# A minibinder against a Legionella coiled-coil protein

The starting design is a 65-residue minibinder with helices and short strands, and it has no dependable predicted position on its target, a coiled-coil protein from Legionella. All structures and binding effects here come from computation, and none should be taken as an experimental result.

Target sequence: MSRFPNKTHHELRQYFKKLSLEQLNEQNCFYGQHFENLEDKLDECNQALVTEIRHRHILQEQKNNHELTYDSVVESEQGFRLSLESLNDITDHSERFLARKSIGISPMELYNQKLSDISTPMYQSNLMIEHLTKRLDDLTKKKSGAISELKILNSIIQEKEQLIRSSQLVREYSK

Starting design: DFILLPPFGRVRLPDGEIVDLFDFLEKNADEFSDEELREILRALQENDGDPDVILFLRLELRRRA

Folding the sequences together gives this model.
Amino acid sequence: MSRFPNKTHHELRQYFKKLSLEQLNEQNCFYGQHFENLEDKLDECNQALVTEIRHRHILQEQKNNHELTYDSVVESEQGFRLSLESLNDITDHSERFLARKSIGISPMELYNQKLSDISTPMYQSNLMIEHLTKRLDDLTKKKSGAISELKILNSIIQEKEQLIRSSQLVREYSK
Amino acid sequence: DFILLPPFGRVRLPDGEIVDLFDFLEKNADEFSDEELREILRALQENDGDPDVILFLRLELRRRA
Repeated sequence: MSRFPNKTHHELRQYFKKLSLEQLNEQNCFYGQHFENLEDKLDECNQALVTEIRHRHILQEQKNNHELTYDSVVESEQGFRLSLESLNDITDHSERFLARKSIGISPMELYNQKLSDISTPMYQSNLMIEHLTKRLDDLTKKKSGAISELKILNSIIQEKEQLIRSSQLVREYSK
Repeated sequence: DFILLPPFGRVRLPDGEIVDLFDFLEKNADEFSDEELREILRALQENDGDPDVILFLRLELRRRA
């Protein structure tokens, strides 16, 4: 937000005209600090966005590569199911238990878990990109508003400095 | 010096190496003028280019403004 969001440019110019040159220079110093703060926040937000886009880019590549294994996982799942069926030929309960344990978990379950492990942070990254984009837009608007106000302030400072200089010249020549 | 490859997510360098366009632009953005970046952005938008690259270019042009 600019410092004077409720003033038109005309109203702001009239406000600054009522201030002394010393008061105007104090306002200029404040805008300098405010502008540096906005620039730091803009740089931080821009860096965060680039970092998050890179993160999403990597995740998308990982997801694409993972999805390419699907047909191989389907074949492995068929083998897994056949191994489970072969347990029915084992009559000893202890042997069957150990054989089941050695078979492990479903290849399709592992595939789906890995897909979820990629997709969850991808969804979170998309939300963060949306948030940071809105923040960047807001900061950009604040900077634009501050620049407009600073231009008005500097114009008024220059007007008052010119009047002082002109008055000094008149006094010198009257001597 | 470089050639954008369809579907516009890769680039061919003068030595013939093919690299990821996002990585290439991020590492070399400073070597491109604002107009060159706008031309790349326009080409990507017109040819359904990599949306990550499109967003990166919009961010870079905004940073330079």

Each candidate is compared with the parent sequence, meaning the best design up to that point. Substitutions are always in the binder.

## The binder's first and third helices

The first candidate, Asp52Ser/Glu60Met, leaves computed binding about level. It removes two negative charges from helix 3, but the binder's placement is uncertain both before and after, so neither position can be assigned a contact. The starting design remains the parent sequence.

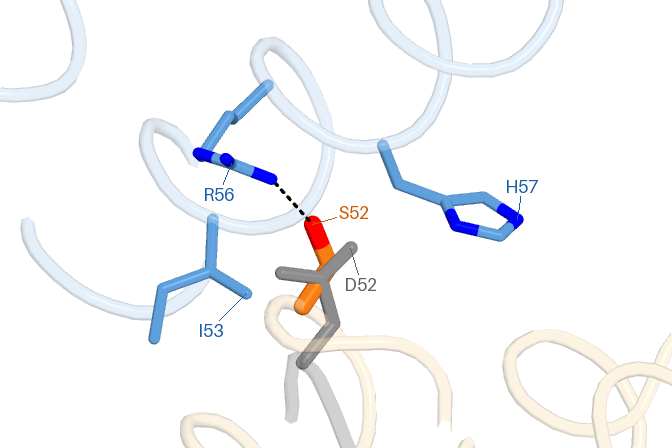
Asp52Ser near target Ile53, Arg56 and His57, with the old side chain in gray, the new one in orange and target residues in blue. These views use one predicted model apiece and draw its polar contacts as dashes; the description keeps to bonds found in a majority of the models.

Phe22Tyr/Glu26Asp, in helix 1, underperforms in silico. One substitution adds a hydroxyl to a ring, and the other shortens an acidic side chain. With no reliable pose and both made together, the decline cannot be traced to either.

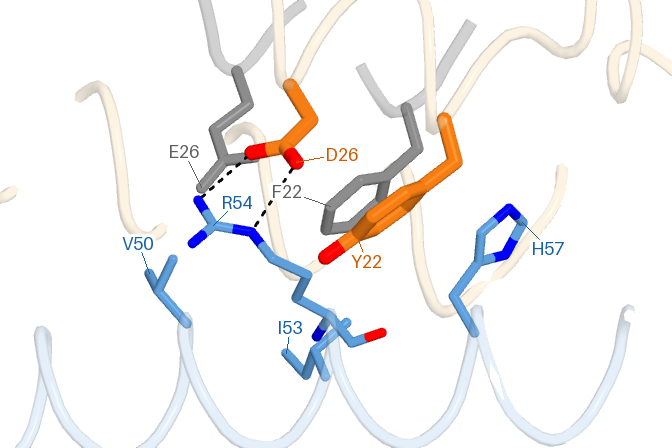
Phe22Tyr/Glu26Asp with target Val50, Ile53, Arg54 and His57.

With Phe56Tyr, computed binding is essentially unchanged. This helix 3 position keeps its aromatic ring and gains a hydroxyl, but the binder still has no settled site, so the result says little about what an interface would tolerate.

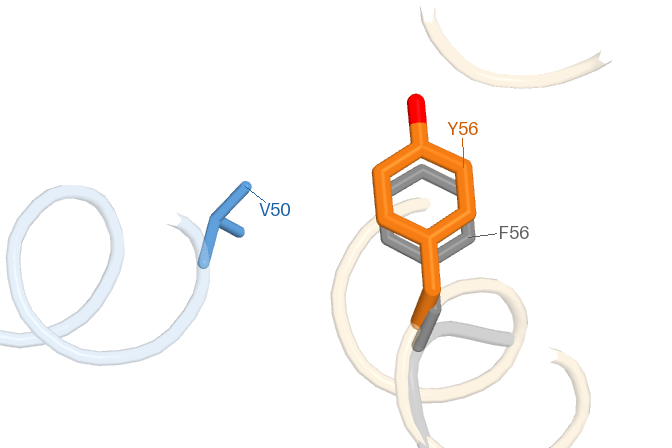
Phe56Tyr with target Val50.

Computed binding goes down with Phe56Glu. Replacing the ring with a charged group removes hydrophobic surface that could help the binder dock, although the pose is too uncertain to confirm this. The parent sequence is still the starting design.

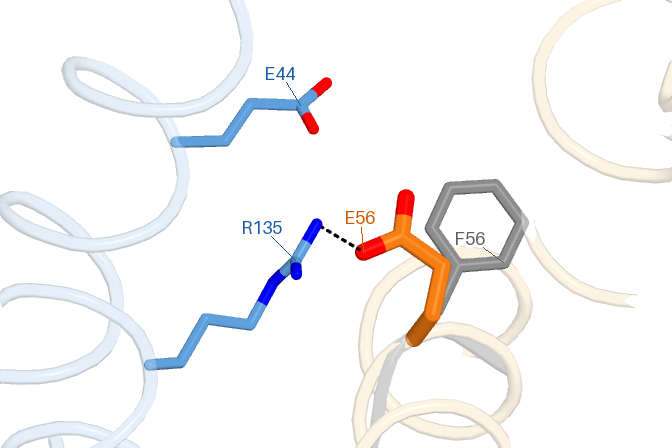
Phe56Glu with target Glu44 and Arg135, the old binder laid onto the new pose.

## The two ends of helix 3

Asp52Leu/Arg62Val outperforms the starting design in silico and becomes the parent sequence. The binder now takes a definite position, with its Leu52 lying against target Arg56, while Val62 finds no consistent partner. Arginine has a hydrocarbon stem beneath its charged tip, which can be a good surface for a leucine. That points toward Leu52 as the useful substitution, though this pair alone cannot establish it.

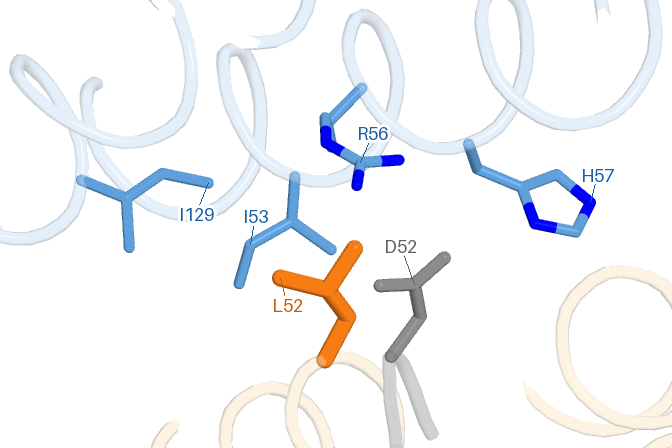
Asp52Leu with target Ile53, Arg56, His57 and Ile129.

Next comes Pro51Ile, and computed binding goes down. The binder's Pro51 has no lasting contact with the target, yet with isoleucine there the pose becomes uncertain again. Contacts do not explain this. Proline restricts the backbone and often suits the beginning of a helix, so it may help position neighboring Leu52.

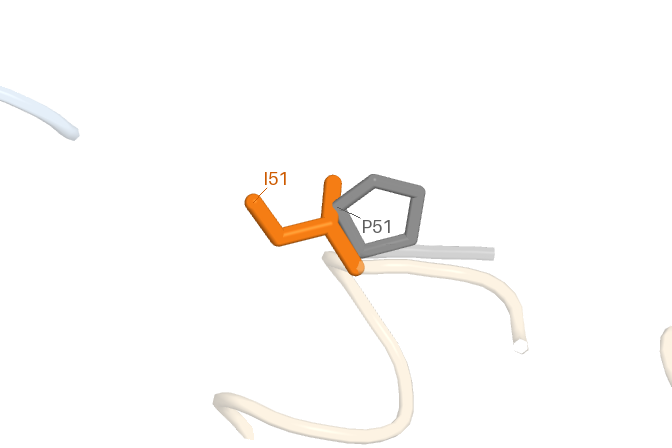
Pro51Ile, with no target residue near enough to be drawn.

Val62Arg sends computed binding up sharply and is carried forward. Where valine made no steady contact, the longer arginine rests against target Leu136 and hydrogen-bonds to target Thr140. Its reach and polar tip plausibly secure this end of the helix.

Because this restores the original residue, the parent sequence now differs from the start only by Asp52Leu. The leucine can therefore be credited with the predicted gain, while Arg62Val appears to have been holding it back.

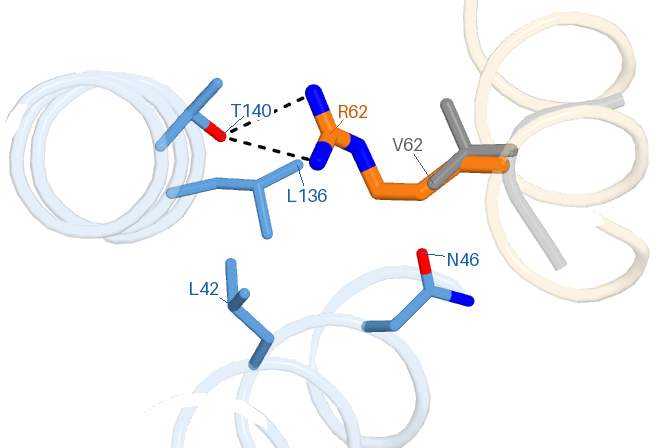
Val62Arg with target Leu42, Asn46, Leu136 and Thr140.

## Acidic residues of strand 2 and helix 1

Asp20Ser makes no appreciable difference to computed binding. In strand 2, the binder's Asp20 hydrogen-bonds to target His57 but also sits near the like charge of target Glu61. Serine removes that repulsion and only grazes His57, while binder Asp23 comes to lie against the histidine. The gains and losses may cancel, and the parent sequence keeps Asp20.

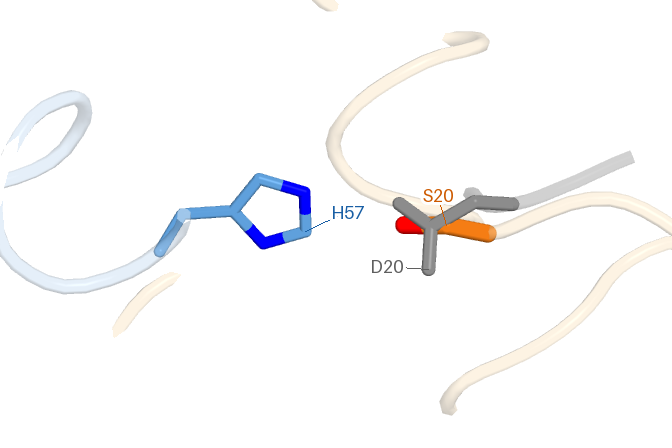
Asp20Ser with target His57.

The combination Asp20Ser/Glu31Gln also performs on a par with the parent sequence in silico. Ser20 gives up the hydrogen bond and brushes target His57 and Glu61, and position 31 in helix 1 has no regular target contact as either residue. Binder Asp23 again meets His57, and binder Arg62 gains a salt bridge to target Glu39. These additions bring no net benefit, and neither substitution is kept.

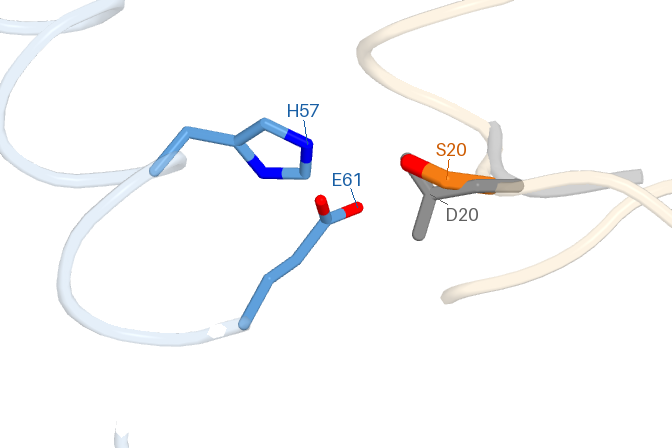
Asp20Ser with target His57 and Glu61.

With Glu26Asp alone, computed binding goes up, and this candidate becomes the parent sequence. Both glutamate and aspartate lie against target Arg54 and form a salt bridge with it. The shorter side chain may hold that pairing with less flexibility. Binder Arg62 also gains the bridge to target Glu39, but the previous candidate had that without improving, so the contacts leave the gain partly unexplained.

Glu26Asp was also part of an earlier pair that underperformed. That candidate carried Phe22Tyr and lacked Leu52, so either difference could account for the contrast.

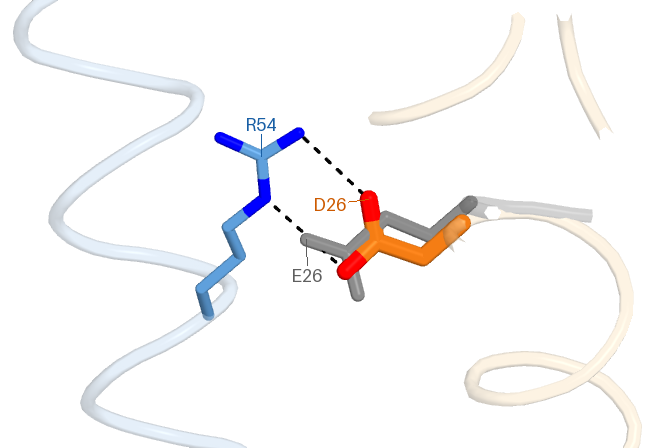
Glu26Asp with target Arg54.

## The face of helix 3 and nearby Phe22

Leu52Arg underperforms the parent sequence in silico. The binder's Leu52 nestles against target Arg56 and Ile129. Arginine keeps contact with Arg56 but loses Ile129 and brings two positive charges together. Repulsion and reduced hydrophobic contact are both likely costs.

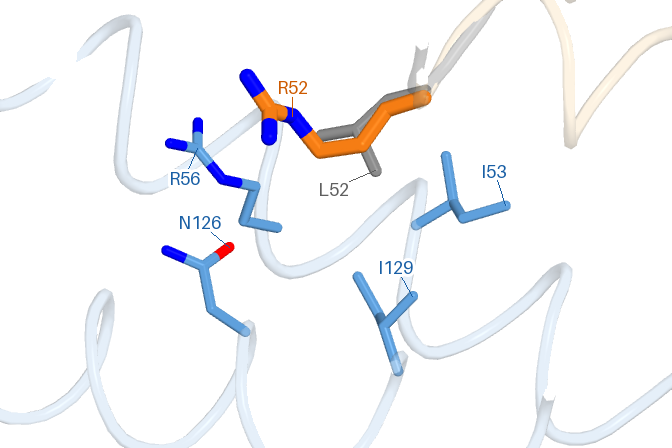
Leu52Arg with target Ile53, Arg56, Asn126 and Ile129.

For Leu52Ser, computed binding goes down steeply. Serine is too short to fill the leucine's space and makes only glancing contact with target Ile53 and Arg56. At the far end of the helix, binder Arg62 loses its salt bridge to target Glu39 and its contact with target Leu42. Leu52 thus seems to steady the whole helix. Arginine's milder penalty at position 52 fits this reading, since its stem preserves some packing.

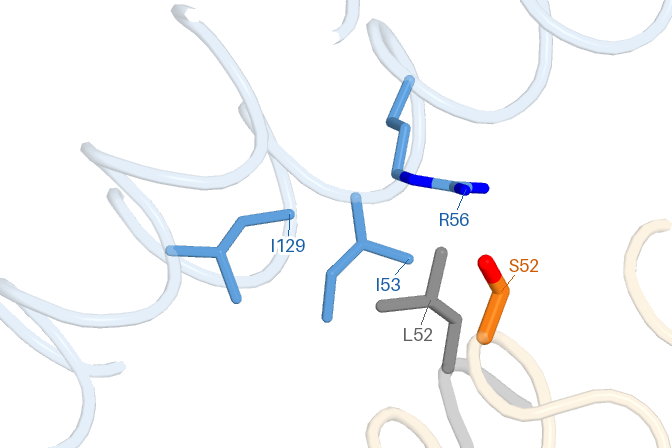
Leu52Ser with target Ile53, Arg56 and Ile129.

A large fall in computed binding follows Phe56Ser. The binder's phenylalanine ring presses against target Ile53, which serine hardly reaches. The hydrogen bond between the backbone of binder Leu59 and target Asn46 also disappears. The ring probably both covers hydrophobic surface and supports the next turn of the helix.

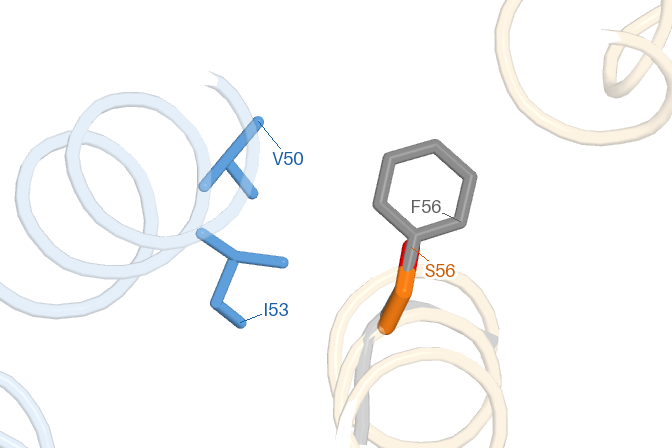
Phe56Ser with target Val50 and Ile53.

Leu59Glu underperforms by a wide margin in silico. In the parent sequence, Leu59 fits against target Asn46, Leu49 and Val50 while its backbone hydrogen-bonds to Asn46. With glutamate, the binder can no longer be placed reliably. Burying a charge against this largely nonpolar patch would mean stripping away its water with little compensation, a likely reason for the loss.

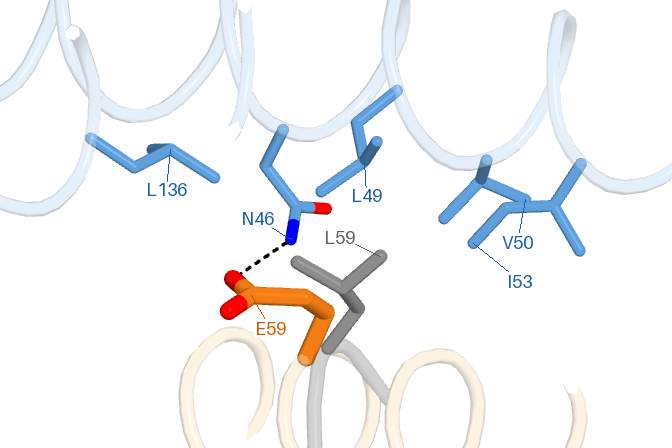
Leu59Glu with target Asn46, Leu49, Val50, Ile53 and Leu136.

Phe22Met/Phe56Leu takes computed binding down substantially. The binder's Phe22 lies across target Ile53, Arg54 and His57, and methionine retains Ile53 and His57 but loses Arg54. Leu56 still meets target Ile53 and adds Val50, yet the backbone hydrogen bond from binder Leu59 to target Asn46 is lost. Both replacements are hydrophobic, which suggests that the size or flat shape of at least one ring matters. Their separate effects are unknown.

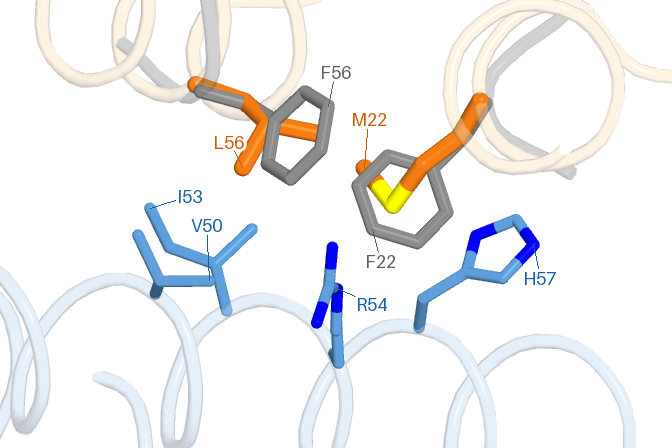
Phe22Met/Phe56Leu with target Val50, Ile53, Arg54 and His57.

Leu52Ser/Phe56Tyr falls far short of the parent sequence in silico. Ser52 hydrogen-bonds to target Arg56 in place of leucine's packing against Arg56 and Ile129, and Tyr56 only skims target Val50 and Ile53. Binder Arg62 gains contact with target Leu136, but binder Leu59 loses its hydrogen bond to target Asn46 and its packing against Asn46 and Val50. Since Leu52Ser alone already causes a large decline, tyrosine's share is unclear.

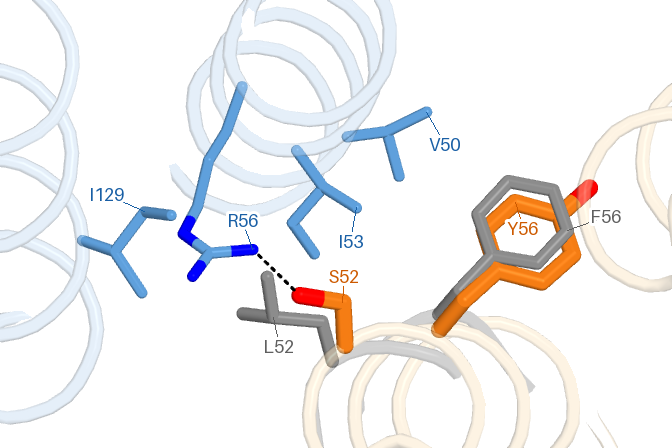
Leu52Ser/Phe56Tyr with target Val50, Ile53, Arg56 and Ile129.

With Leu52Phe/Leu59Phe, computed binding goes down heavily. The leucines had fitted against target Arg56 and Ile129 at one site and Asn46, Leu49 and Val50 at the other, whereas the new candidate has no trustworthy pose. One or both rings may be too bulky or rigid for these spaces, but the pair does not show which.

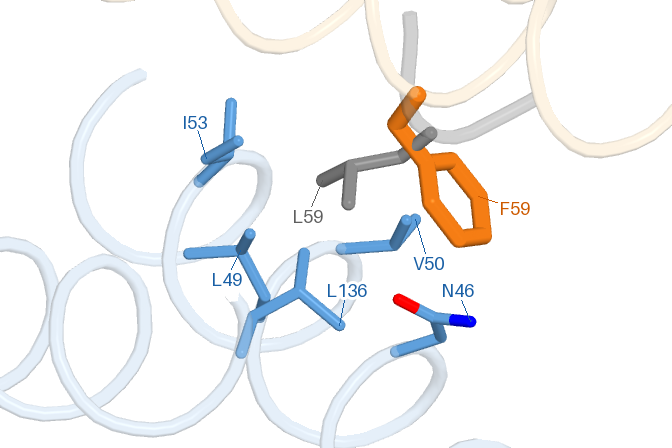
Leu59Phe with target Asn46, Leu49, Val50, Ile53 and Leu136.

## The interface as a whole

The best design is Glu26Asp/Asp52Leu. It far outperforms the starting design in silico and has a confidently predicted interface on a helical surface of the target.

Final design: DFILLPPFGRVRLPDGEIVDLFDFLDKNADEFSDEELREILRALQENDGDPLVILFLRLELRRRA

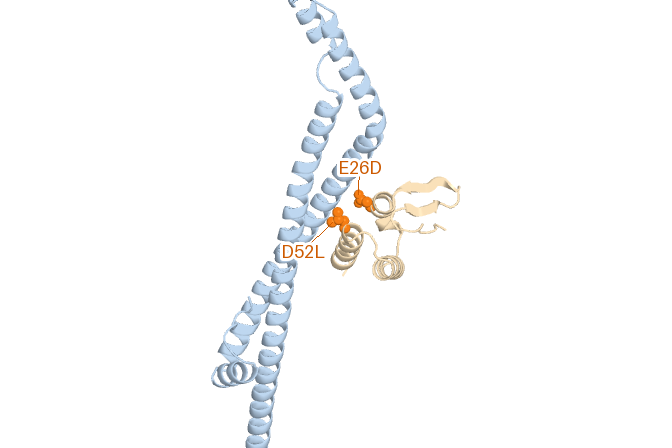
The whole final complex, with the target in pale blue, the binder in pale orange and the side chains that differ from the start as orange spheres.

The predictions favor a hydrophobic center built mainly from the binder's helix 3. Leucine suits position 52, against target Arg56 and Ile129, and position 59, against target Asn46, Leu49 and Val50, with a backbone hydrogen bond to Asn46. Target Ile53 is surrounded by binder Phe22, Leu55 and Phe56. Keeping both phenylalanines is favored, although position 22 is never varied alone and Leu55 is untested.

Around this center, the predictions favor complementary charges. Binder Asp26 pairs with target Arg54 and does better than glutamate in this pose. The long, positive Arg62 forms salt bridges to target Glu39 and Asp43 and rests against Leu42. Binder Asp23 hydrogen-bonds to target His57, and both it and Asp20 sit near the like charge of target Glu61, though removing the charge at position 20 brings no predicted gain.

The predictions argue against serine at binder positions 52 or 56, arginine at 52, glutamate at 56 or 59, valine at 62, and enlarging the leucines at 52 and 59 together. They also favor keeping Pro51, which may shape the interface without steadily touching the target.